Mutating a minibinder against a Panulirus ornatus C-type lectin

The target is C-type lectin domain family 17, member A-like, from Panulirus ornatus, possibly one domain of the full protein: MNHTLQLFLLLSALAAAQGSCPNGFVAVGNQCYLFSVEIGDKSSWDLARDACHLWDADLAVLDMDCNDNHHLITYIINKGWTSQLMWVGASDKAQEGMWMWIDGRPLDMTSNLWRAGEPTLGSSYDCAHLGYYNYDYPRIHLYDNSCSKDLYYICHYGAHARV

The starting design is an 82-residue minibinder: MSEALKKYVEALKKMLEEYGIKLEVEVDEEGKKVKVTAEDLKKGKKVSMEFDAEKYLKGGNDEMLMKLIALKVLKGLKSVEA

The two are predicted to dock like this:
């Protein structure tokens, strides 16, 4: 039996939250998010996901509903966090080149949310984060990076991966 | 530390004792920093860390501070990865 997993589950139960947005989460549109930049925590992708699970959340998914994505991106810009790299819940760790959101949906590889030239094909960069690029057309994009890199991250309350 | 924070910390200490983990939490005299020491008695691993917690201590956000302490313990005890 995995002692670390049991400890993690017990800590999650202690941290269980009530109400519309749990303590530490902020309302953004109709959703609740925790931004680890506000708690000063940088973590690898896997530890960031574990941290979100501790808070009864998961890494944020930027799904096909543009309204929710728009609210999240606008919030990040308005907070002045455009220089911060933030993990989101997308990876191709299960199969290289097959990018999946943690809720089990395929990531649309034709989406212009990806920074041009991202993701890096055939690399060990198997995890995705948001980043702001301030060259010709500054906006927030998806980037791939090494899953071991310590970055800030975004938790989405009530989100969970599909089996 | 506040009474609410003491309550959360005691609950965390009691839970961790079931797993053979000894926890000590101190707040400095200025109310700015929290020092956390966690020892996994089964594995003989001990971690100690200190972090700025002023915004939680001044704002009375004690539940969030307890959650942050729990995160720091989890990450510290997992930092030696296979």
């Amino acid at each position: 039996m995995n002692h670390t997993l049991q400890l993690f589950l017990l800590l999650s139960a202690l941290a269980a939250a009530q109400g519309s947005c749990p303590n530490g989460f902020v309302a953004v549109g109709n959703q609740c998010y925790l931004f680890s930049v506000e708690i000063g925590d940088k973590s690898s992708w896997d530890l960031a996901r574990d941290a979100c699970h501790l808070w009864d959340a998961d890494l944020a998914v930027l799904d096909m509903d543009c309204n929710d994505n728009h609210h999240l991106i606008t919030y990040i810009i308005n907070k002045g966090w455009t220089s911060q790299l933030m993990w989101v819940g997308a990876s191709d760790k299960a199969q290289e080149g097959m990018w999946m959101w943690i809720d089990g949906r395929p990531l649309d590889m034709t989406s212009n949310l990806w920074r041009a030239g991202e993701p890096t094909l055939g690399s060990s960069y198997d995890c995705a984060h948001l980043g702001y690029y301030n060259y010709d057309y500054p906006r927030i994009h998806l980037y791939d990076n090494s899953c071991s890199k310590d970055l800030y991250y975004i938790c989405h309350y009530g989100a969970h991966a599909r089996v | 530390m506040s009474e609410a924070l003491k309550k959360y910390v005691e609950a965390l200490k009691k839970m961790l004792e079931e797993y053979g983990i000894k926890l000590e939490v101190e707040v400095d005299e200025e109310g700015k920093k929290v020092k956390v020491t966690a020892e996994d008695l089964k594995k003989g691993k001990k971690v100690s860390m200190e972090f700025d917690a002023e915004k939680y201590l001044k704002g009375g956000n004690d539940e969030m501070l307890m959650k942050l302490i729990a995160l720091k313990v989890l990450k510290g005890l997992k930092s030696v990865e296979a």

The site on the target includes an N-terminal stretch (M1, H3, T4, Q6, L7, L10, L11 and L14), a loop carrying P22, N23 and G24, the segment from I39 to S43, a helical face presenting L47, D50, A51, L54 and W55, and the loop residue Y153. All structures and binding effects described here are computed predictions, not laboratory measurements.

Every mutation is in the binder. Each mutant is made from the current lead, the best design so far, and compared with it. The first lead is the starting design, which has no reliably modelled position on the target.

1. Binder L71 lies in helix 3 and has no dependable target contacts. What is the predicted binding consequence of L71→P? Prediction: Reduced binding. The mutant cannot be placed reliably either, so contacts offer no explanation. Proline lacks the backbone NH needed for helical hydrogen bonding and may distort helix 3. The mutation is dropped.

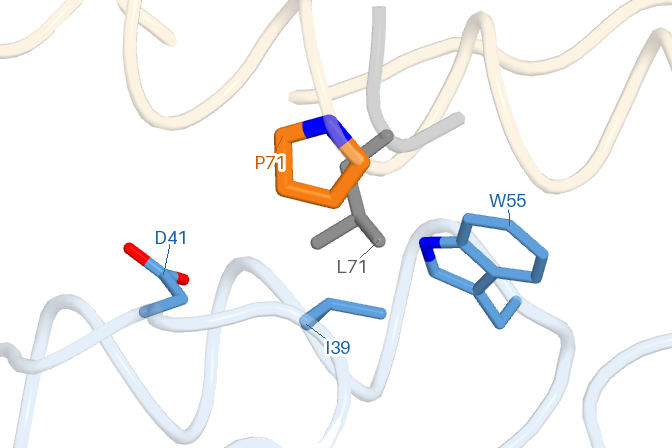
L71→P near target I39, D41 and W55, with the old binder laid onto the new pose; in close-ups the old side chain is gray, the new one orange and target residues blue. Throughout, dashed lines are the polar contacts of just the one model drawn; some don't hold up in repeat predictions, and the text doesn't count them.

2. Binder K78 sits further along helix 3, also without known partners. Is K78→Y expected to be deleterious to binding? Prediction: Yes, deleterious. A flexible, positive side chain gives way to a neutral aromatic ring, but with the docking still uncertain, no particular interaction can be blamed. Lysine stays.

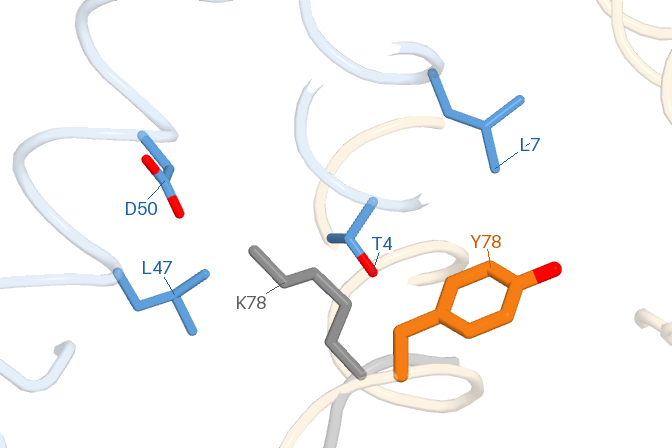
K78→Y with target T4, L7, L47 and D50.

3. Binder L12 and M15 belong to helix 1 and, like L71, have no established contacts. If you tried L12→R/M15→K/L71→F, what outcome for binding would you anticipate? Prediction: A decline. No trustworthy arrangement emerges. Charges in place of hydrophobic residues could unsettle helix 1, or phenylalanine could be too bulky, but these effects cannot be separated. The lead is unchanged.

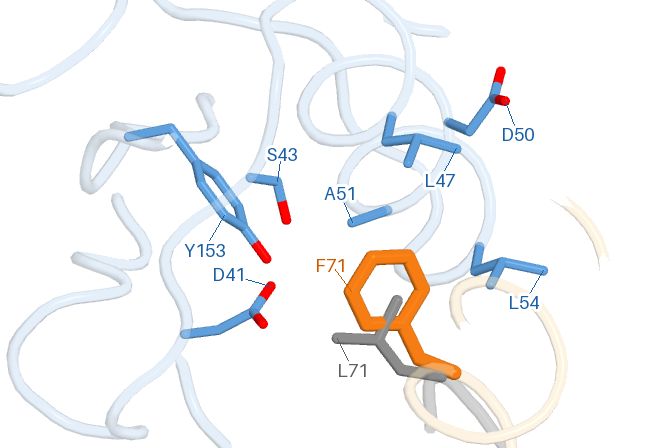
L71→F with target D41, S43, L47, D50, A51, L54 and Y153.

4. Binder K67 and L74, both in helix 3, likewise have no defined partners. Is the L12→R/K67→F/L74→T mutant predicted to bind more strongly? Prediction: No, it appears to bind more weakly, and its placement remains unresolved. It shares L12→R with the previous mutant, which makes that arginine a suspect, although it is never tested alone. None of these mutations is kept.

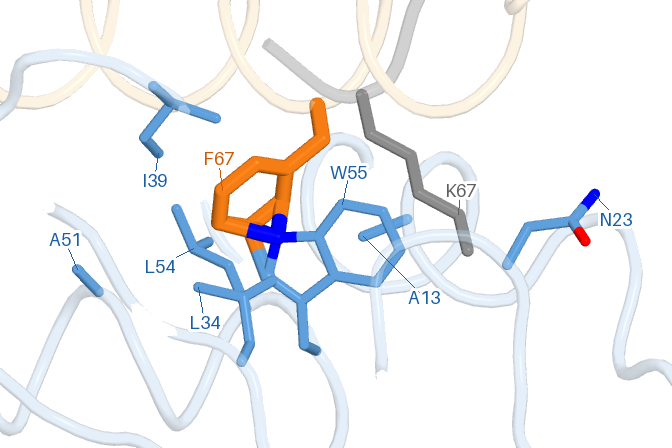
K67→F with target residues including N23, I39, L54 and W55.

5. Binder M15, in helix 1, still has no assignable contacts. Is modelled binding enhanced by M15→L? Prediction: No, essentially unaltered. Leucine and methionine are both hydrophobic and suit helices, which may explain the indifference, though a comparison of two uncertain complexes says little. The starting design remains the current lead.

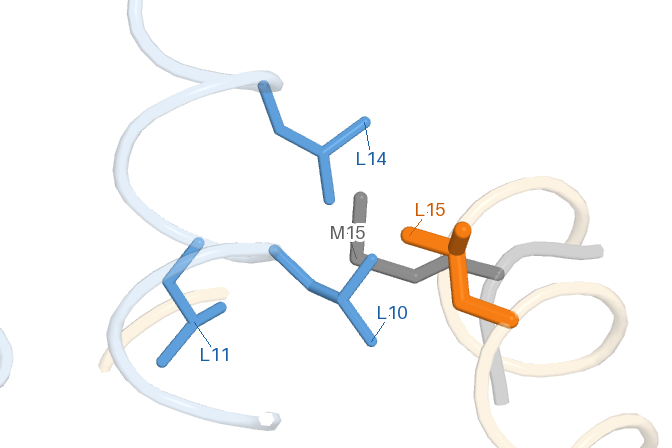
M15→L with target L10, L11 and L14.

6. Binder Y19 is a helix 1 residue with no known target partner. If we make Y19→D, do we lose predicted affinity? Prediction: No, we gain it. The binder now settles into a definite position, with D19 just brushing target M1 and H3. A small acidic group may suit the histidine and the nearby amino terminus better than a large ring does, but such light contact does not fully explain the gain. This mutant becomes the current lead.

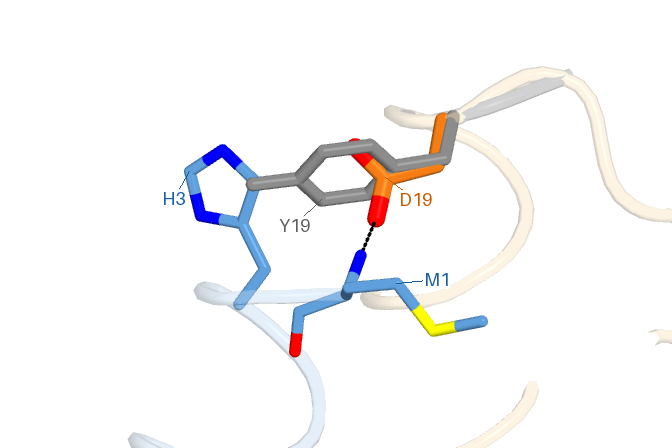
Y19→D with target M1 and H3, the old binder laid onto the new pose.

7. In this lead, binder L68 rests on target I39 and binder L74 on target D50 and L54, while Y8 in helix 1 makes no persistent contact. Summarise the expected binding consequence of Y8→W/L68→A/L74→G. Prediction: Greatly reduced binding, with no reliable docking left. Shortening both leucines probably strips packing surface from helix 3, and glycine may also loosen the helix. The tryptophan's share is unknown. The mutant is discarded.

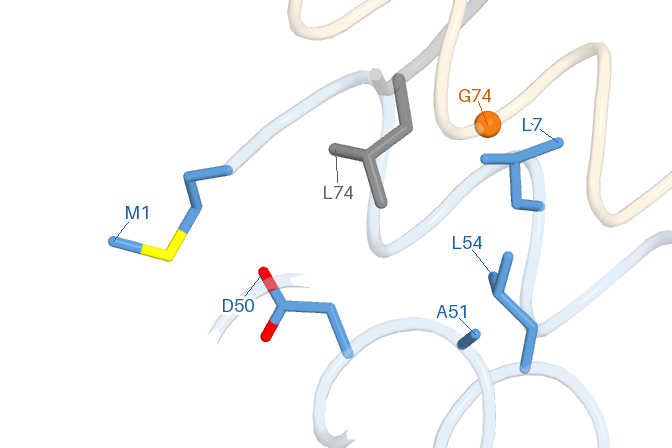
L74→G with target M1, L7, D50, A51 and L54.

8. Binder K78 now lies against target M1 and L47 and forms a salt bridge with target D50. In this background, is K78→Y predicted to be deleterious? Prediction: Yes, severely so, and the binder loses its defined position. Lysine offers a hydrocarbon stem for packing and a positive tip for the aspartate. Tyrosine cannot supply that charge, a likely reason it fares poorly in both backgrounds. K78 is retained.

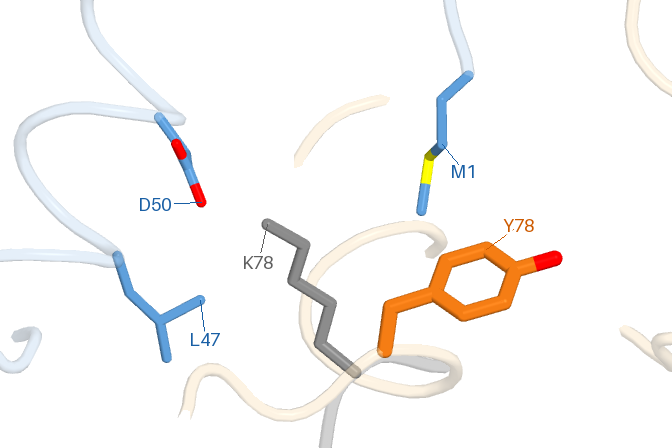
K78→Y with target M1, L47 and D50, the mutant laid onto the lead's pose.

9. Binder K67 hydrogen-bonds to the backbone of target N23 and leans on target W55. Binder A70 grazes target L54, and binder L74 meets target D50 and L54. What would you anticipate for binding from K67→L/A70→L/L74→Q? Prediction: A steep decline, with no dependable complex. Leucine at 67, like the earlier phenylalanine, has no side-chain hydrogen-bond donor. Crowding at 70 or polarity at 74 could matter just as much. The lead stands.

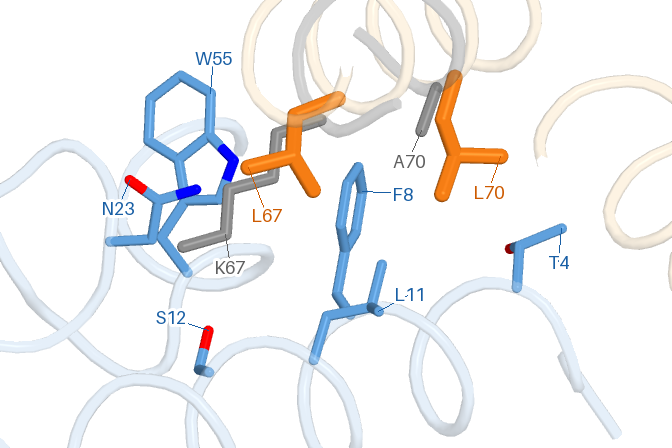
K67→L/A70→L with target T4, F8, L11, S12, N23 and W55.

10. Binder N61, in the loop before helix 3, hydrogen-bonds to target N23. Is the N61→D mutant predicted to bind more strongly? Prediction: Yes, it appears to bind much more strongly. D61 keeps the bond to target N23, and contacts appear elsewhere: binder Y8 packs against target L10, binder V73 against target L7, and binder D19 hydrogen-bonds to target H3. The carboxylate may be a better acceptor, or may steady the start of helix 3, helping the whole binder to seat. This is the new lead, carrying Y19→D/N61→D.

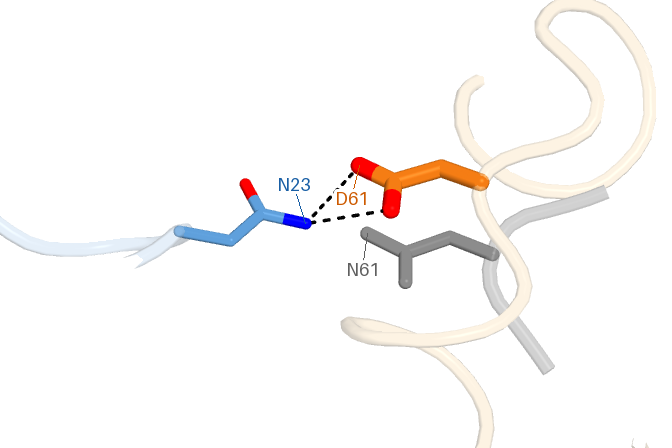
N61→D with target N23.

11. Along helix 3, binder V73 touches target L7 and binder E81 hydrogen-bonds to target H3. Binder K75 forms a salt bridge with target D41, hydrogen-bonds to target S43 and the K42 backbone, and lies against target L47. Is modelled binding enhanced by V73→N/K75→Y/E81→F? Prediction: No, sharply diminished, and the docking becomes uncertain. Losing the lysine's polar network is a plausible cause, but the mutant also puts an amide beside a leucine and removes the partner for target H3. It is set aside.

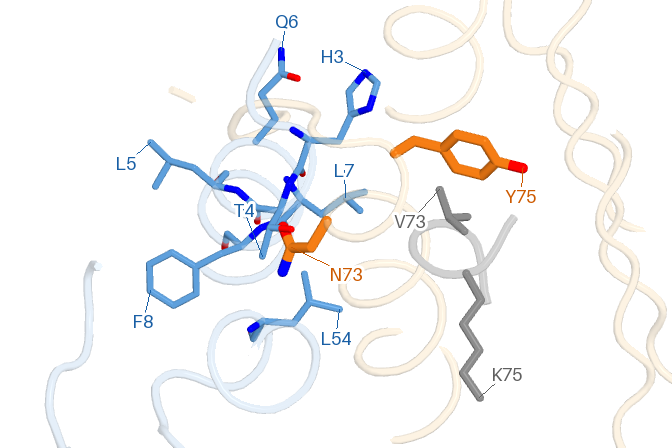
K75→Y/V73→N with target H3 through F8 and L54, the mutant laid onto the lead's pose.

12. Binder A11, in helix 1, sits against target L10. If we make A11→L, do we lose predicted affinity? Prediction: Yes, affinity falls. The new leucine finds no lasting contact, and binder Y8 comes away from target L10, L11 and L14. This particular side chain seems to disturb how helix 1 lies on the target, so extra hydrophobic surface brings no extra packing. The lead keeps alanine.

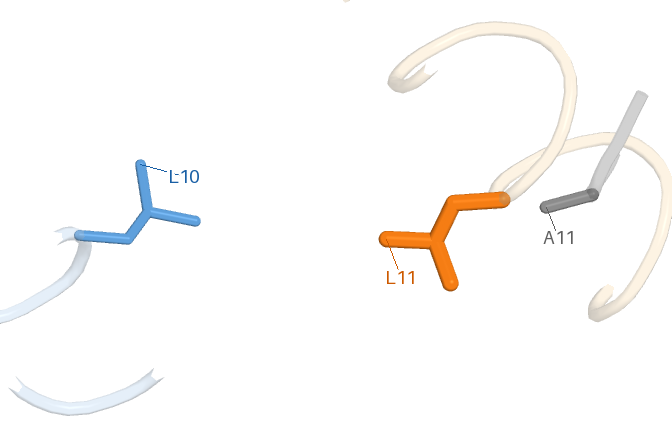
A11→L with target L10.

13. Binder A11 contacts target L10, binder L16 in the same helix skims target H3, and binder L68 rests on target I39. What is the expected binding consequence of A11→R/L16→K/L68→A? Prediction: Greatly reduced binding. None of the new residues holds a steady contact. Binder M64 gains target G24, but binder M15 and V73 leave target L7, and binder D19 loses its bond to target H3. The added positive charges may fit the largely hydrophobic N-terminal helix poorly, while alanine probably cannot reach I39. All are dropped.

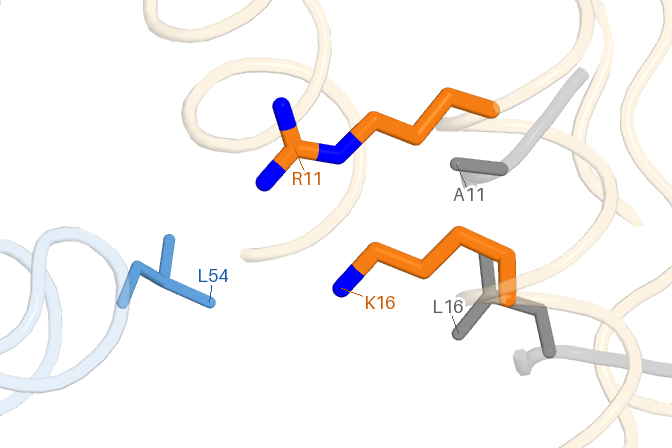
L16→K/A11→R with target L54, the old binder laid onto the new pose.

14. Binder E63, early in helix 3, packs against target N23. Is E63→K expected to be deleterious? Prediction: Yes, highly deleterious, leaving no reliable placement. The glutamate has no salt bridge with the target, so its contacts alone do not account for so large an effect. Negative charge near a helix's start is generally stabilising, and reversing it may disturb the segment facing N23. Glutamate stays.

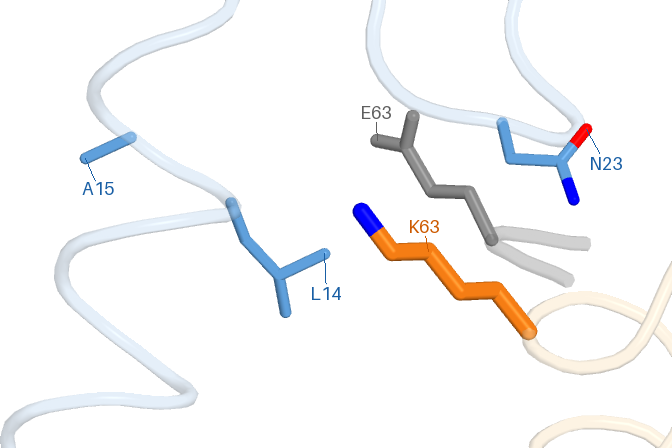
E63→K with target L14, A15 and N23.

15. In the current lead, binder L74 nestles among target T4, L7, L47 and D50. If you tried L74→I, what would you anticipate for binding? Prediction: A large decline. Isoleucine keeps target L7 and picks up L54, but loses the other partners. Binder Y8 parts from target L10 and L11, and binder V73 from target L7; a new hydrogen bond from binder K55 to the target E38 backbone does not compensate. Since isoleucine is similarly hydrophobic but branches closer to the backbone, shape probably matters here. Leucine is kept.

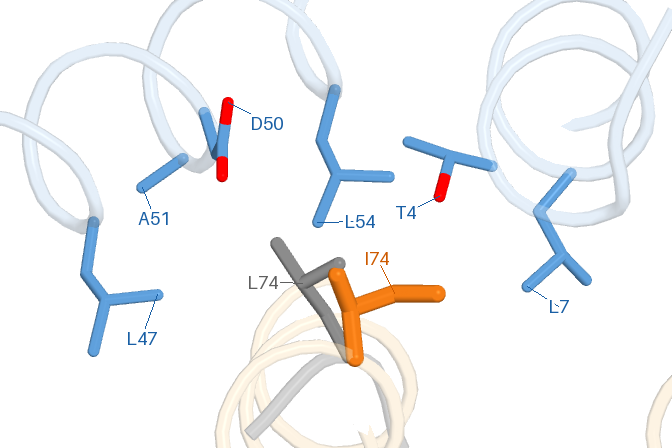
L74→I with target T4, L7, L47, D50, A51 and L54.

16. Binder A11 touches target L10, binder D40 in strand 2 has no steady partner, and binder L77 in helix 3 lies on target H3. Is the A11→E/D40→N/L77→T mutant predicted to bind more strongly? Prediction: Yes, it appears to. Binder T77 preserves the packing on target H3 and adds a hydrogen bond to it. Binder E11 only grazes target L10, and N40 stays clear of the target. Binder M64 gains target G24, while binder L12 loses target L10. The threonine hydroxyl is an appealing explanation, but no mutant isolates it. All three mutations enter the current lead.

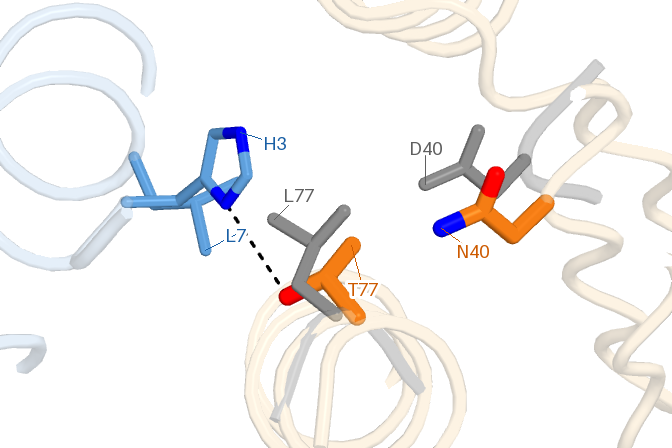
L77→T/D40→N with target H3 and L7.

17. Binder K72 and K75 both form salt bridges with target D41, and K75 also engages target K42, S43 and L47. Binder L74 packs against target T4, L7 and D50. Is modelled binding enhanced by K72→R/L74→Q/K75→L? Prediction: No, heavily diminished, with no settled complex. Arginine preserves the charge at 72, so suspicion falls more on the lost charge at 75 and the polar group at 74, though neither is separated out. The lead is unchanged.

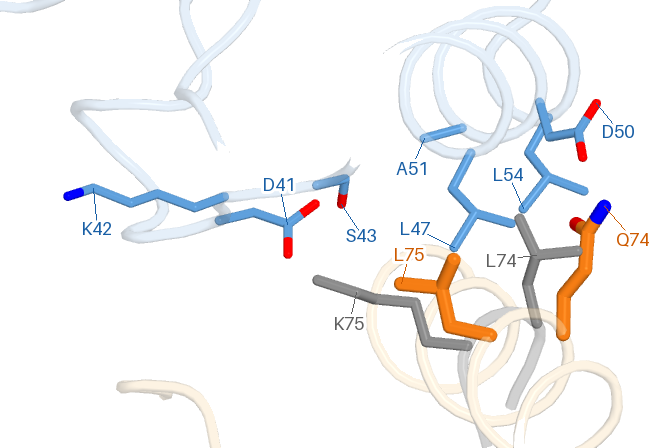
L74→Q/K75→L with target D41, K42, S43, L47, D50, A51 and L54.

The best design overall is mutant 16, which carries A11→E/Y19→D/D40→N/N61→D/L77→T relative to the start. It has a confidently modelled interface and is predicted to bind far better than the starting design. Its sequence is: MSEALKKYVEELKKMLEEDGIKLEVEVDEEGKKVKVTAENLKKGKKVSMEFDAEKYLKGGDDEMLMKLIALKVLKGTKSVEA

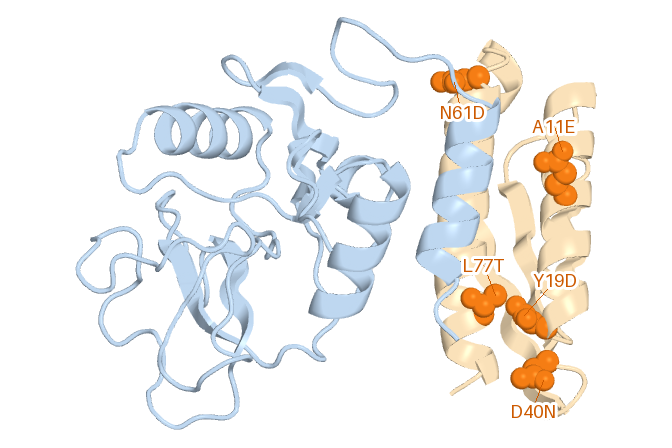
The whole final complex, with the target pale blue, the binder pale orange and side chains that differ from the start as orange spheres.

The predictions favor a binder whose helix 3 carries most of the interface, supported by helix 1. The target's N-terminal leucines call for hydrophobic partners: binder Y8 covers target L10, L11 and L14, binder M15 meets L7 and L10, and binder M66, A70 and V73 complete that surface. Binder L68 packs on target I39, and binder L71 on target D41 and W55. At binder position 74, leucine is preferred, as even isoleucine fares much worse.

Around this packing, the models favor matched polar groups. Binder K72 and K75 pair with target D41, binder K78 pairs with target D50, and binder K67 reaches the target N23 backbone while lying on W55. Aspartate at binder 61 and glutamate at 63 suit the region facing target N23. Aspartate at binder 19 suits target H3, as does threonine at 77, although the evidence for threonine comes from a combined mutant.

The clearest things to avoid, judging by single mutations, are leucine at binder 11, lysine at 63, proline at 71, isoleucine at 74 and tyrosine at 78. Combined mutants also caution against adding positive charge to helix 1, shortening L68, or trading K67 or K75 for hydrophobic or aromatic residues.